Engineer: The target is a response regulator from Bacillota, possibly just one domain: MSLTSSQILSKGNSAKFIELIQRYNKGELVYPGVLIRKLGISQTQAYKVLDMLKEQGILEINYEVYCHECSQFKGPIYETFGKIPEELDCECCGVKLDPLNNSIVIYKMIAD

The starting minibinder is: DEFEEAVRRVLEKAGVNDPEEREVIIHQAYLLLEGFSDEEKERMTPEQYEEIGEAAIRNFYEYFRPPQ

The predicted pose of the binder on its target:
């Protein structure tokens, strides 16, 4: 684990990354922004290390609905687009939300 | 690969030139594509492939989220 992340991050940031990830419980979401802020890494590095954990079976992909007008996430986490309601409206501004235009890929912790 | 070619066309049109950003965005587009069922994916048009690529670009540049 530590050697794989060292191909993307510095040794110091790899150690911090491992410590940070170990604090997550099953079912919790790991956002790229958390990694960027806490580790001081680039956005591309954040996505690459999250994808690495997904390939290792530590994280899994889910989808979260986001309203661009409100700049806010609007709902529960979905495993597939078929589970997102067809008639979903933003409660705040009333715009229609749909799976293609309003879903963001997120990473959920699935390892114990 | 017809899907990847569609995403690359959208990246060109959007002016995304950095190789590392392109690589991440292409992968994120594939992850979005996997949100659809196999039946839905079989029916997709090149225009829908490009729409997925546009969504991946938008998500990359308009969004990251700190912890609550």
């Amino acid at each position: 684990m530590s050697l794989t992340s060292s191909q993307i991050l510095s040794k110091g940031n790899s150690a911090k990354f491992i410590e940070l990830i170990q604090r997550y419980n099953k079912g919790e979401l790991v956002y790229p922004g958390v990694l960027i802020r806490k580790l001081g890494i680039s956005q591309t590095q954040a996505y690459k290390v999250l994808d690495m954990l997904k390939e290792q079976g530590i994280l899994e992909i889910n989808y979260e609905v986001y309203c661009h007008e409100c700049s806010q996430f609007k709902g529960p986490i979905y495993e597939t687009f078929g589970k997102i309601p067809e008639e979903l409206d933003c409660e705040c501004c009333g715009v229609k939300l749909d799976p293609l235009n309003n879903s963001i890929v997120i990473y959920k912790m699935i390892a114990d | 690969d017809e899907f990847e070619e569609a995403v690359r066309r959208v990246l060109e049109k959007a002016g995304v030139n950095d190789p590392e950003e392109r690589e991440v965005i292409i992968h994120q587009a594939y992850l979005l594509l996997e949100g659809f069922s196999d039946e839905e994916k079989e029916r997709m048009t090149p225009e829908q492939y490009e729409e997925i690529g546009e969504a991946a670009i938008r998500n990359f540049y308009e969004y990251f989220r700190p912890p609550q």

How does it sit?

Analyst: All structures and binding outcomes here are computed predictions, not experimental findings. The binder's helix 2 runs from E20, which forms a salt bridge with target K48, to G35, whose backbone hydrogen-bonds to that of target F81. On helix 4, F60 rests against target Q43, T44 and Y47, and the following loop adds aromatic contacts.

Engineer: Where does Q28Y with G35V stand against the start?

Analyst: Far behind in predicted binding. Q28 hydrogen-bonds to target Y107 and G35 to target Y63 and F81, but the mutant has no reliable placement. Larger side chains may crowd helix 2 off the surface.

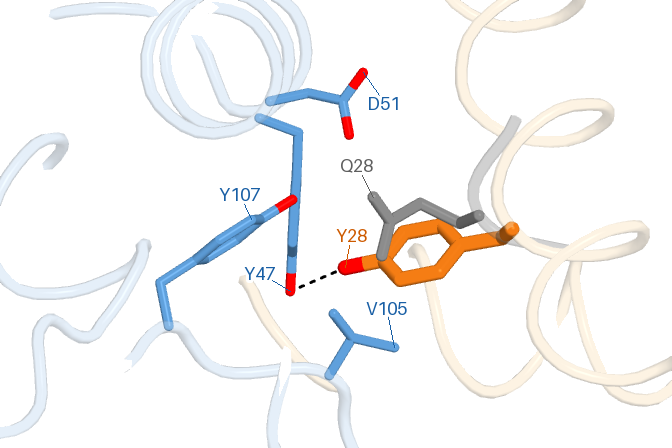
Q28Y, old side chain gray and new orange, with target Y47, D51, V105 and Y107 in blue. The close-ups each come from a single predicted structure, whose polar contacts are dashed; the discussion ignores those that don't recur across predictions.

Engineer: Does A55F with F60H strengthen the hold?

Analyst: No, predicted binding gets much weaker, with no dependable pose. Histidine may suit F60's patch poorly, or phenylalanine may not fit where A55 grazes target L100.

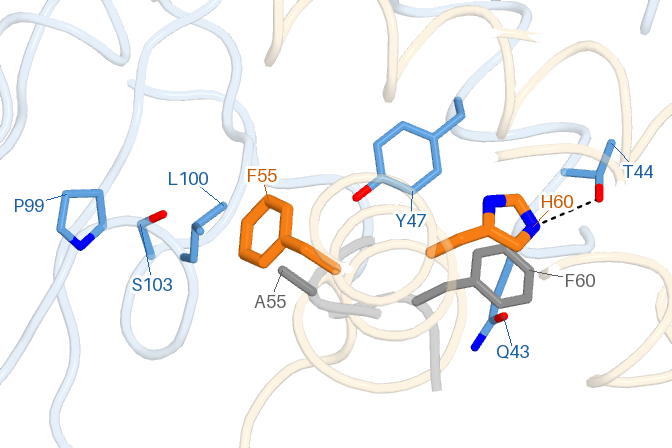
A55F and F60H with target Q43, T44, Y47 and L100.

Engineer: True or false: the binder loop mutations Y63F and F64L would beat the parent.

Analyst: False, they are predicted to tie. Position 63 keeps target I104 and trades target F73 for Y66 and H68. Position 64 moves from target G33 and I36 to Q43. The exchanges may balance out.

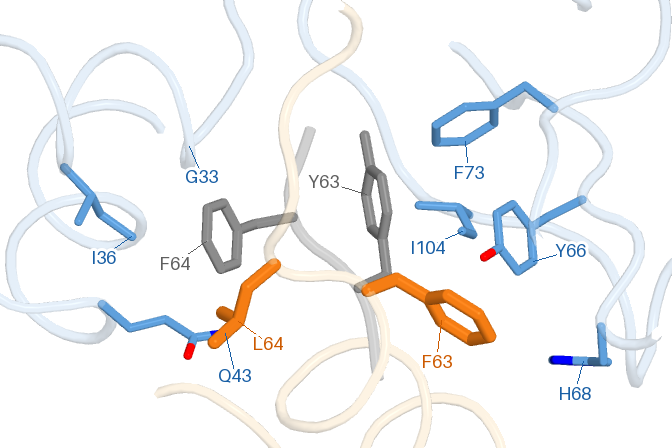
Y63F and F64L with target G33, I36, Q43, Y66, H68, F73 and I104.

Engineer: What do L31H and F60W do to binding?

Analyst: It is predicted to strengthen, and this design becomes the parent. On helix 2, H31 keeps leucine's contacts with target I61 and V105, reaches target K54 and hydrogen-bonds to target D51. Histidine plausibly suits this border between nonpolar and charged surface. W60 lays a larger ring on the same patch as F60. Either mutation, or both, could be responsible.

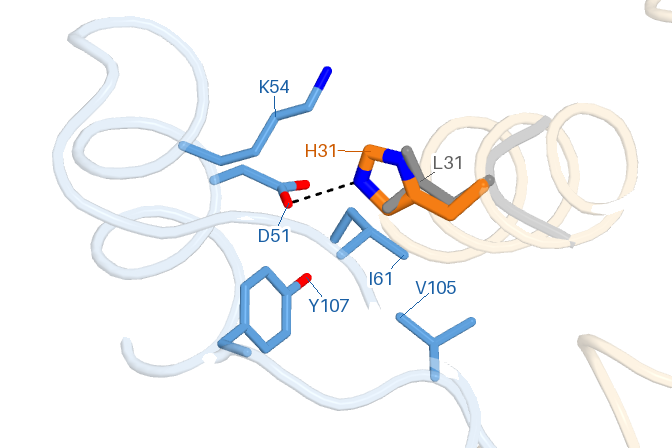
L31H with target D51, K54, I61 and V105.

Engineer: How does W60F with F64G compare with this parent?

Analyst: It is predicted to fall far behind. F60 keeps its packing but lacks the backbone hydrogen bond to target Q43, and G64 only brushes target I104, where F64 sits in this parent. Less aromatic surface and a floppier loop may both hurt.

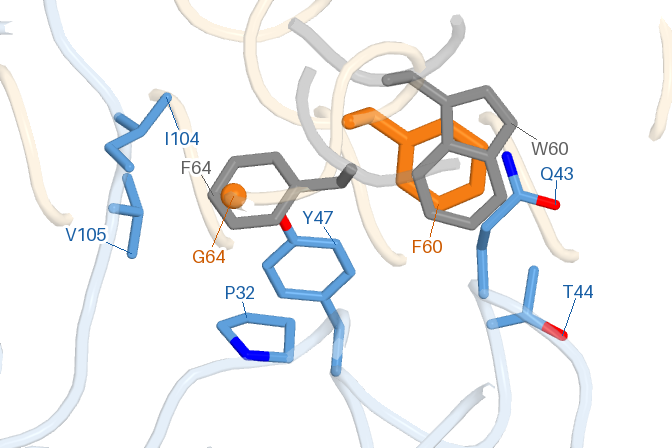
W60F and F64G with target Q43, T44, Y47 and I104.

Engineer: Do E23R and E51K tighten binding?

Analyst: No, predicted binding stays roughly where it is. E23 on helix 2 hardly meets target K48, and arginine puts a like charge nearby. Position 51 on helix 4 skims target L100 either way. Both seem peripheral.

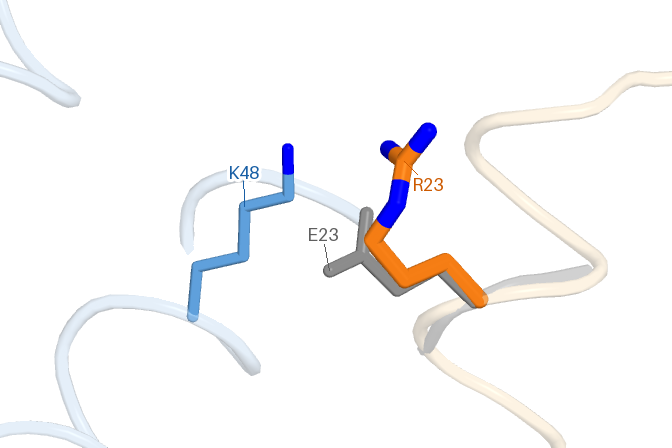
E23R with target K48.

Engineer: True or false: G35A with E51Q would outperform the parent.

Analyst: True by prediction, and both carry forward. A35 keeps the backbone bond with target F81 and loses the one to target Y63, but now packs against both residues. Its methyl probably fills a small gap. Q51, like E51, scarcely reaches target L100, so alanine is the likelier contributor, though it is not isolated.

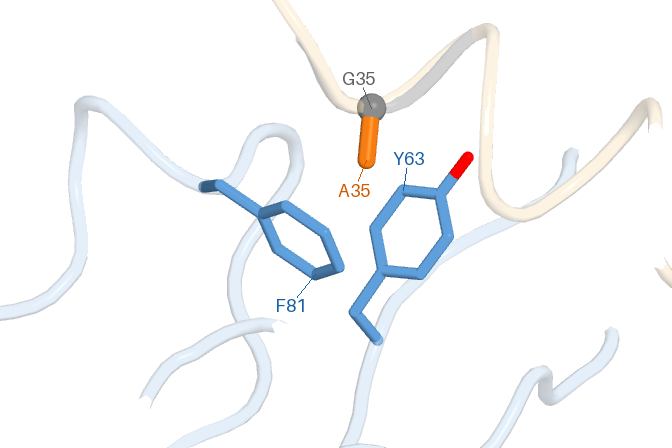
G35A with target Y63 and F81.

Engineer: What follows from Q28I with Y63M in the binder?

Analyst: Weaker predicted binding. I28 still lies against target Y47 but cannot make glutamine's hydrogen bond to target Y107. Position 63 leaves target Y66 and I104 for P32, Y47 and V105. Either change could be costly.

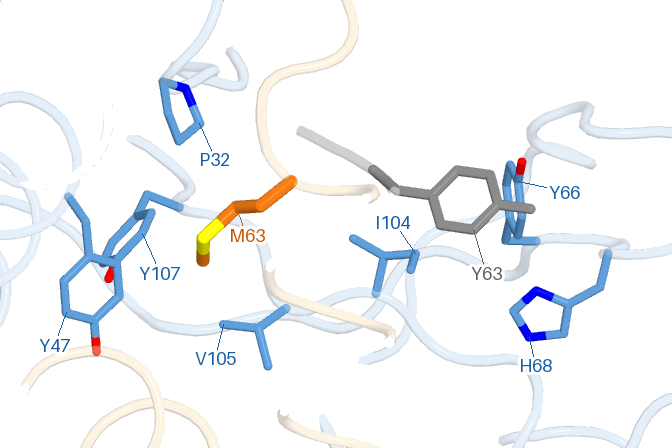
Y63M with target P32, Y47, Y66, I104 and V105.

Engineer: Where does Q28I stand when paired with R65K?

Analyst: About level in predicted binding, so the parent stays. The bond to target Y107 disappears again, and K65 gives up the loop arginine's faint contacts. This suggests isoleucine is tolerable at 28 and points to Y63M in the previous design.

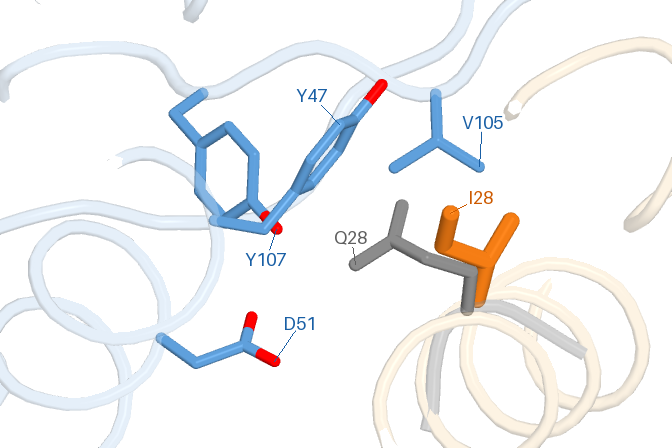
Q28I with target Y47 and Y107.

Engineer: Do Q28N and W60N improve the grip?

Analyst: No, modelled binding is far weaker. N28 hydrogen-bonds to target Y47 instead of Y107, while N60 makes no lasting contact. A small polar side chain probably cannot replace a ring spanning target Q43, T44 and Y47.

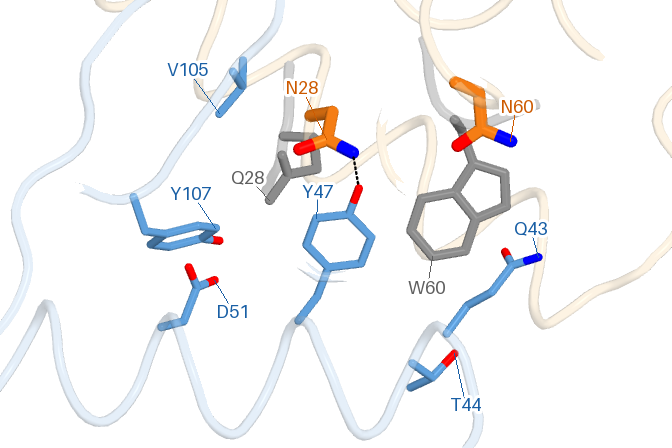
Q28N and W60N with target Q43, T44, Y47 and Y107.

Engineer: True or false: W60K with P66L would bind better than the parent.

Analyst: False, it is expected to do far worse. In the loop, L66 reaches target G33, V34 and R37, where proline only grazes the last. But K60 loses all of tryptophan's steady contacts, which probably outweighs that gain. Lysine has length but no flat face.

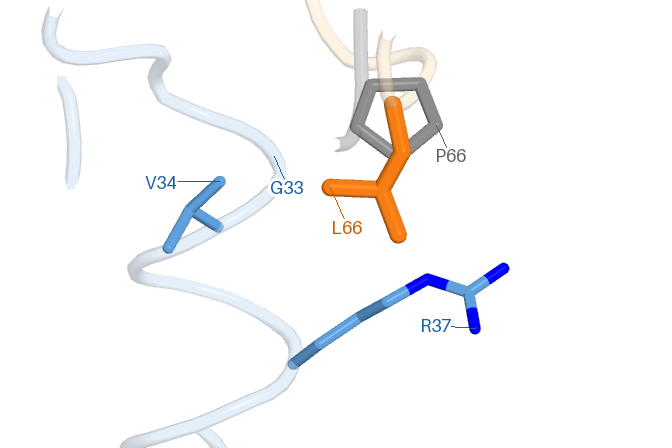
P66L with target G33, V34 and R37.

Engineer: What is the effect of L32K with A35G?

Analyst: Predicted binding becomes much weaker. L32 on helix 2 nestles against target Y63 and V105, whereas lysine turns to target F81 and hydrogen-bonds to target L100 and S103. Those bonds may not repay burying a charge, and G35 also gives up alanine's packing.

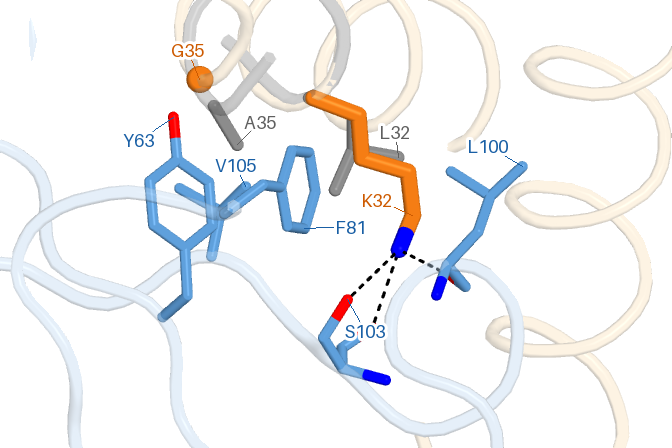
L32K and A35G with target Y63, F81, L100, S103 and V105.

Engineer: Where does R58E with W60F land?

Analyst: Behind the parent in predicted binding. R58 on helix 4 lies against target H68 and N101 and hydrogen-bonds to the latter's backbone. Glutamate, shorter and unable to donate that bond, makes only glancing contact. F60 keeps tryptophan's partners with a smaller ring, so it may share the cost.

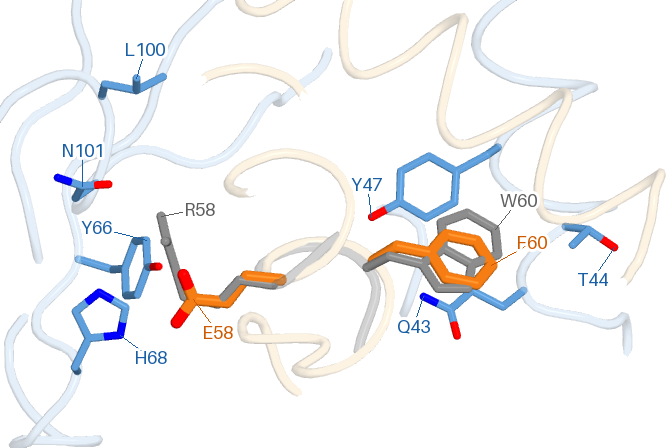
R58E and W60F with target Q43, Y47, H68 and N101.

Engineer: Do E20N and L32V strengthen binding?

Analyst: No, it is predicted to weaken greatly. N20 hydrogen-bonds to target K48 but loses the salt bridge and the contact with target T44. V32 leaves target Y63 and V105 for F81, and binder A35 loses its backbone bond. Helix 2 may be loosening at both ends.

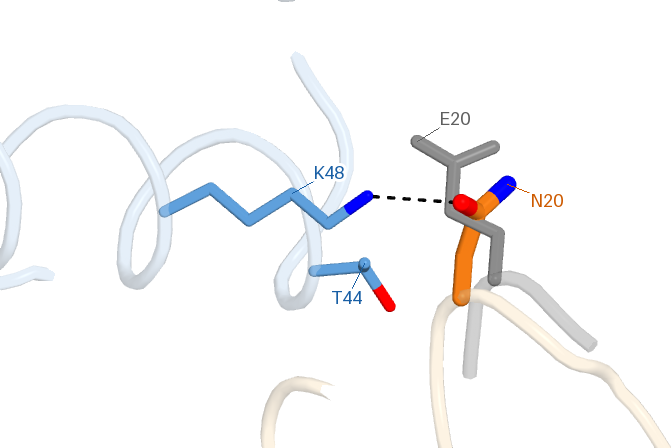
E20N with target T44 and K48.

Engineer: True or false: Q28V with L32W would surpass the parent.

Analyst: False, it is predicted to fall far short. V28 loses the bond to target Y107. W32 touches target F81, L100, I104 and V105 but leaves target Y63. These contacts do not readily explain so large a drop; tryptophan may simply be too bulky.

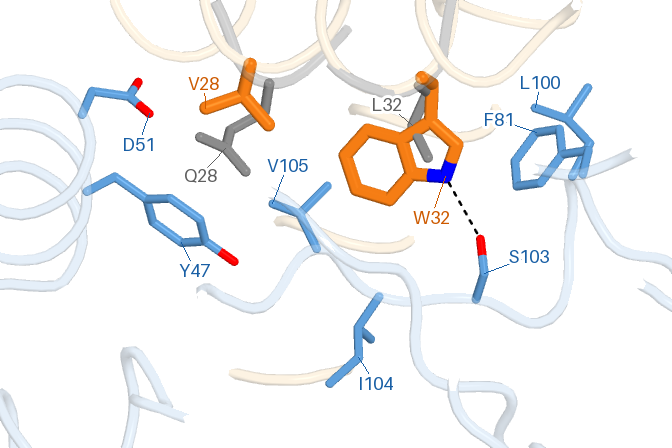
Q28V and L32W with target Y47, F81, L100, I104, V105 and Y107.

Engineer: What consequence do F64V and P67K have?

Analyst: Much weaker computed binding. In this parent, F64 covers target P32, G33, I36, Q43 and Y47 and shares a backbone hydrogen bond with target G33. Valine reaches only target I104. Further along the loop, K67 loses just a light touch on target R37, so the missing ring seems the likelier cause, though proline's stiffness may matter.

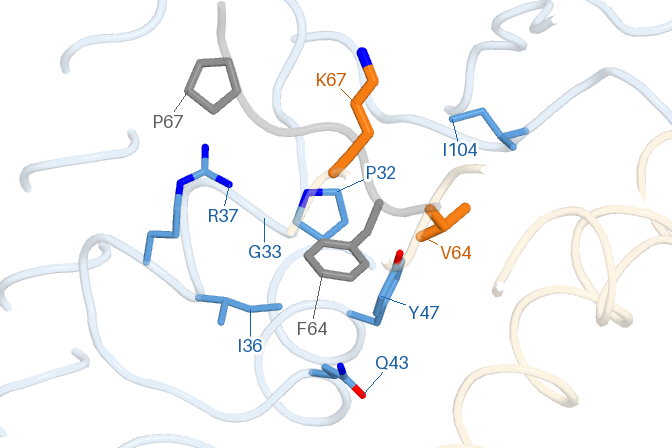
F64V and P67K with target P32, G33, I36, R37, Q43 and Y47.

Engineer: Which design is best overall?

Analyst: The one carrying L31H, G35A, E51Q and F60W. It is predicted to bind better than the start, with a confidently modelled interface: DEFEEAVRRVLEKAGVNDPEEREVIIHQAYHLLEAFSDEEKERMTPEQYEQIGEAAIRNWYEYFRPPQ

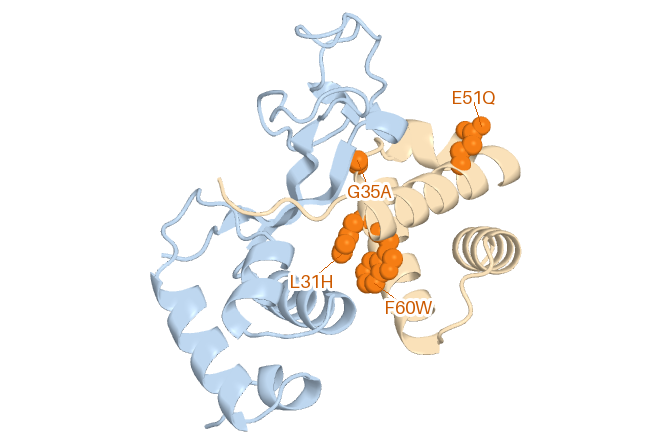
The final complex, target pale blue and binder pale orange, with the mutated side chains as orange spheres.

Engineer: What does this target want from a binder?

Analyst: Since the mutations come in pairs, single-position preferences are inferences. On helix 2, the predictions favor an acid at 20 for target K48, histidine at 31 for target D51, leucine at 32 against target Y63 and V105, and alanine at 35 beside target F81. Position 28 appears to accept glutamine or isoleucine. Elsewhere they favor arginine at 58 for target N101, a large aromatic at 60 over target Q43, T44 and Y47, and rings at 63 and 64, although leucine at 64 ties in one pairing.

They disfavor polar or charged replacements at 60, glycine or valine at 64, changes of size or charge at 32, and possibly anything larger than alanine at 35.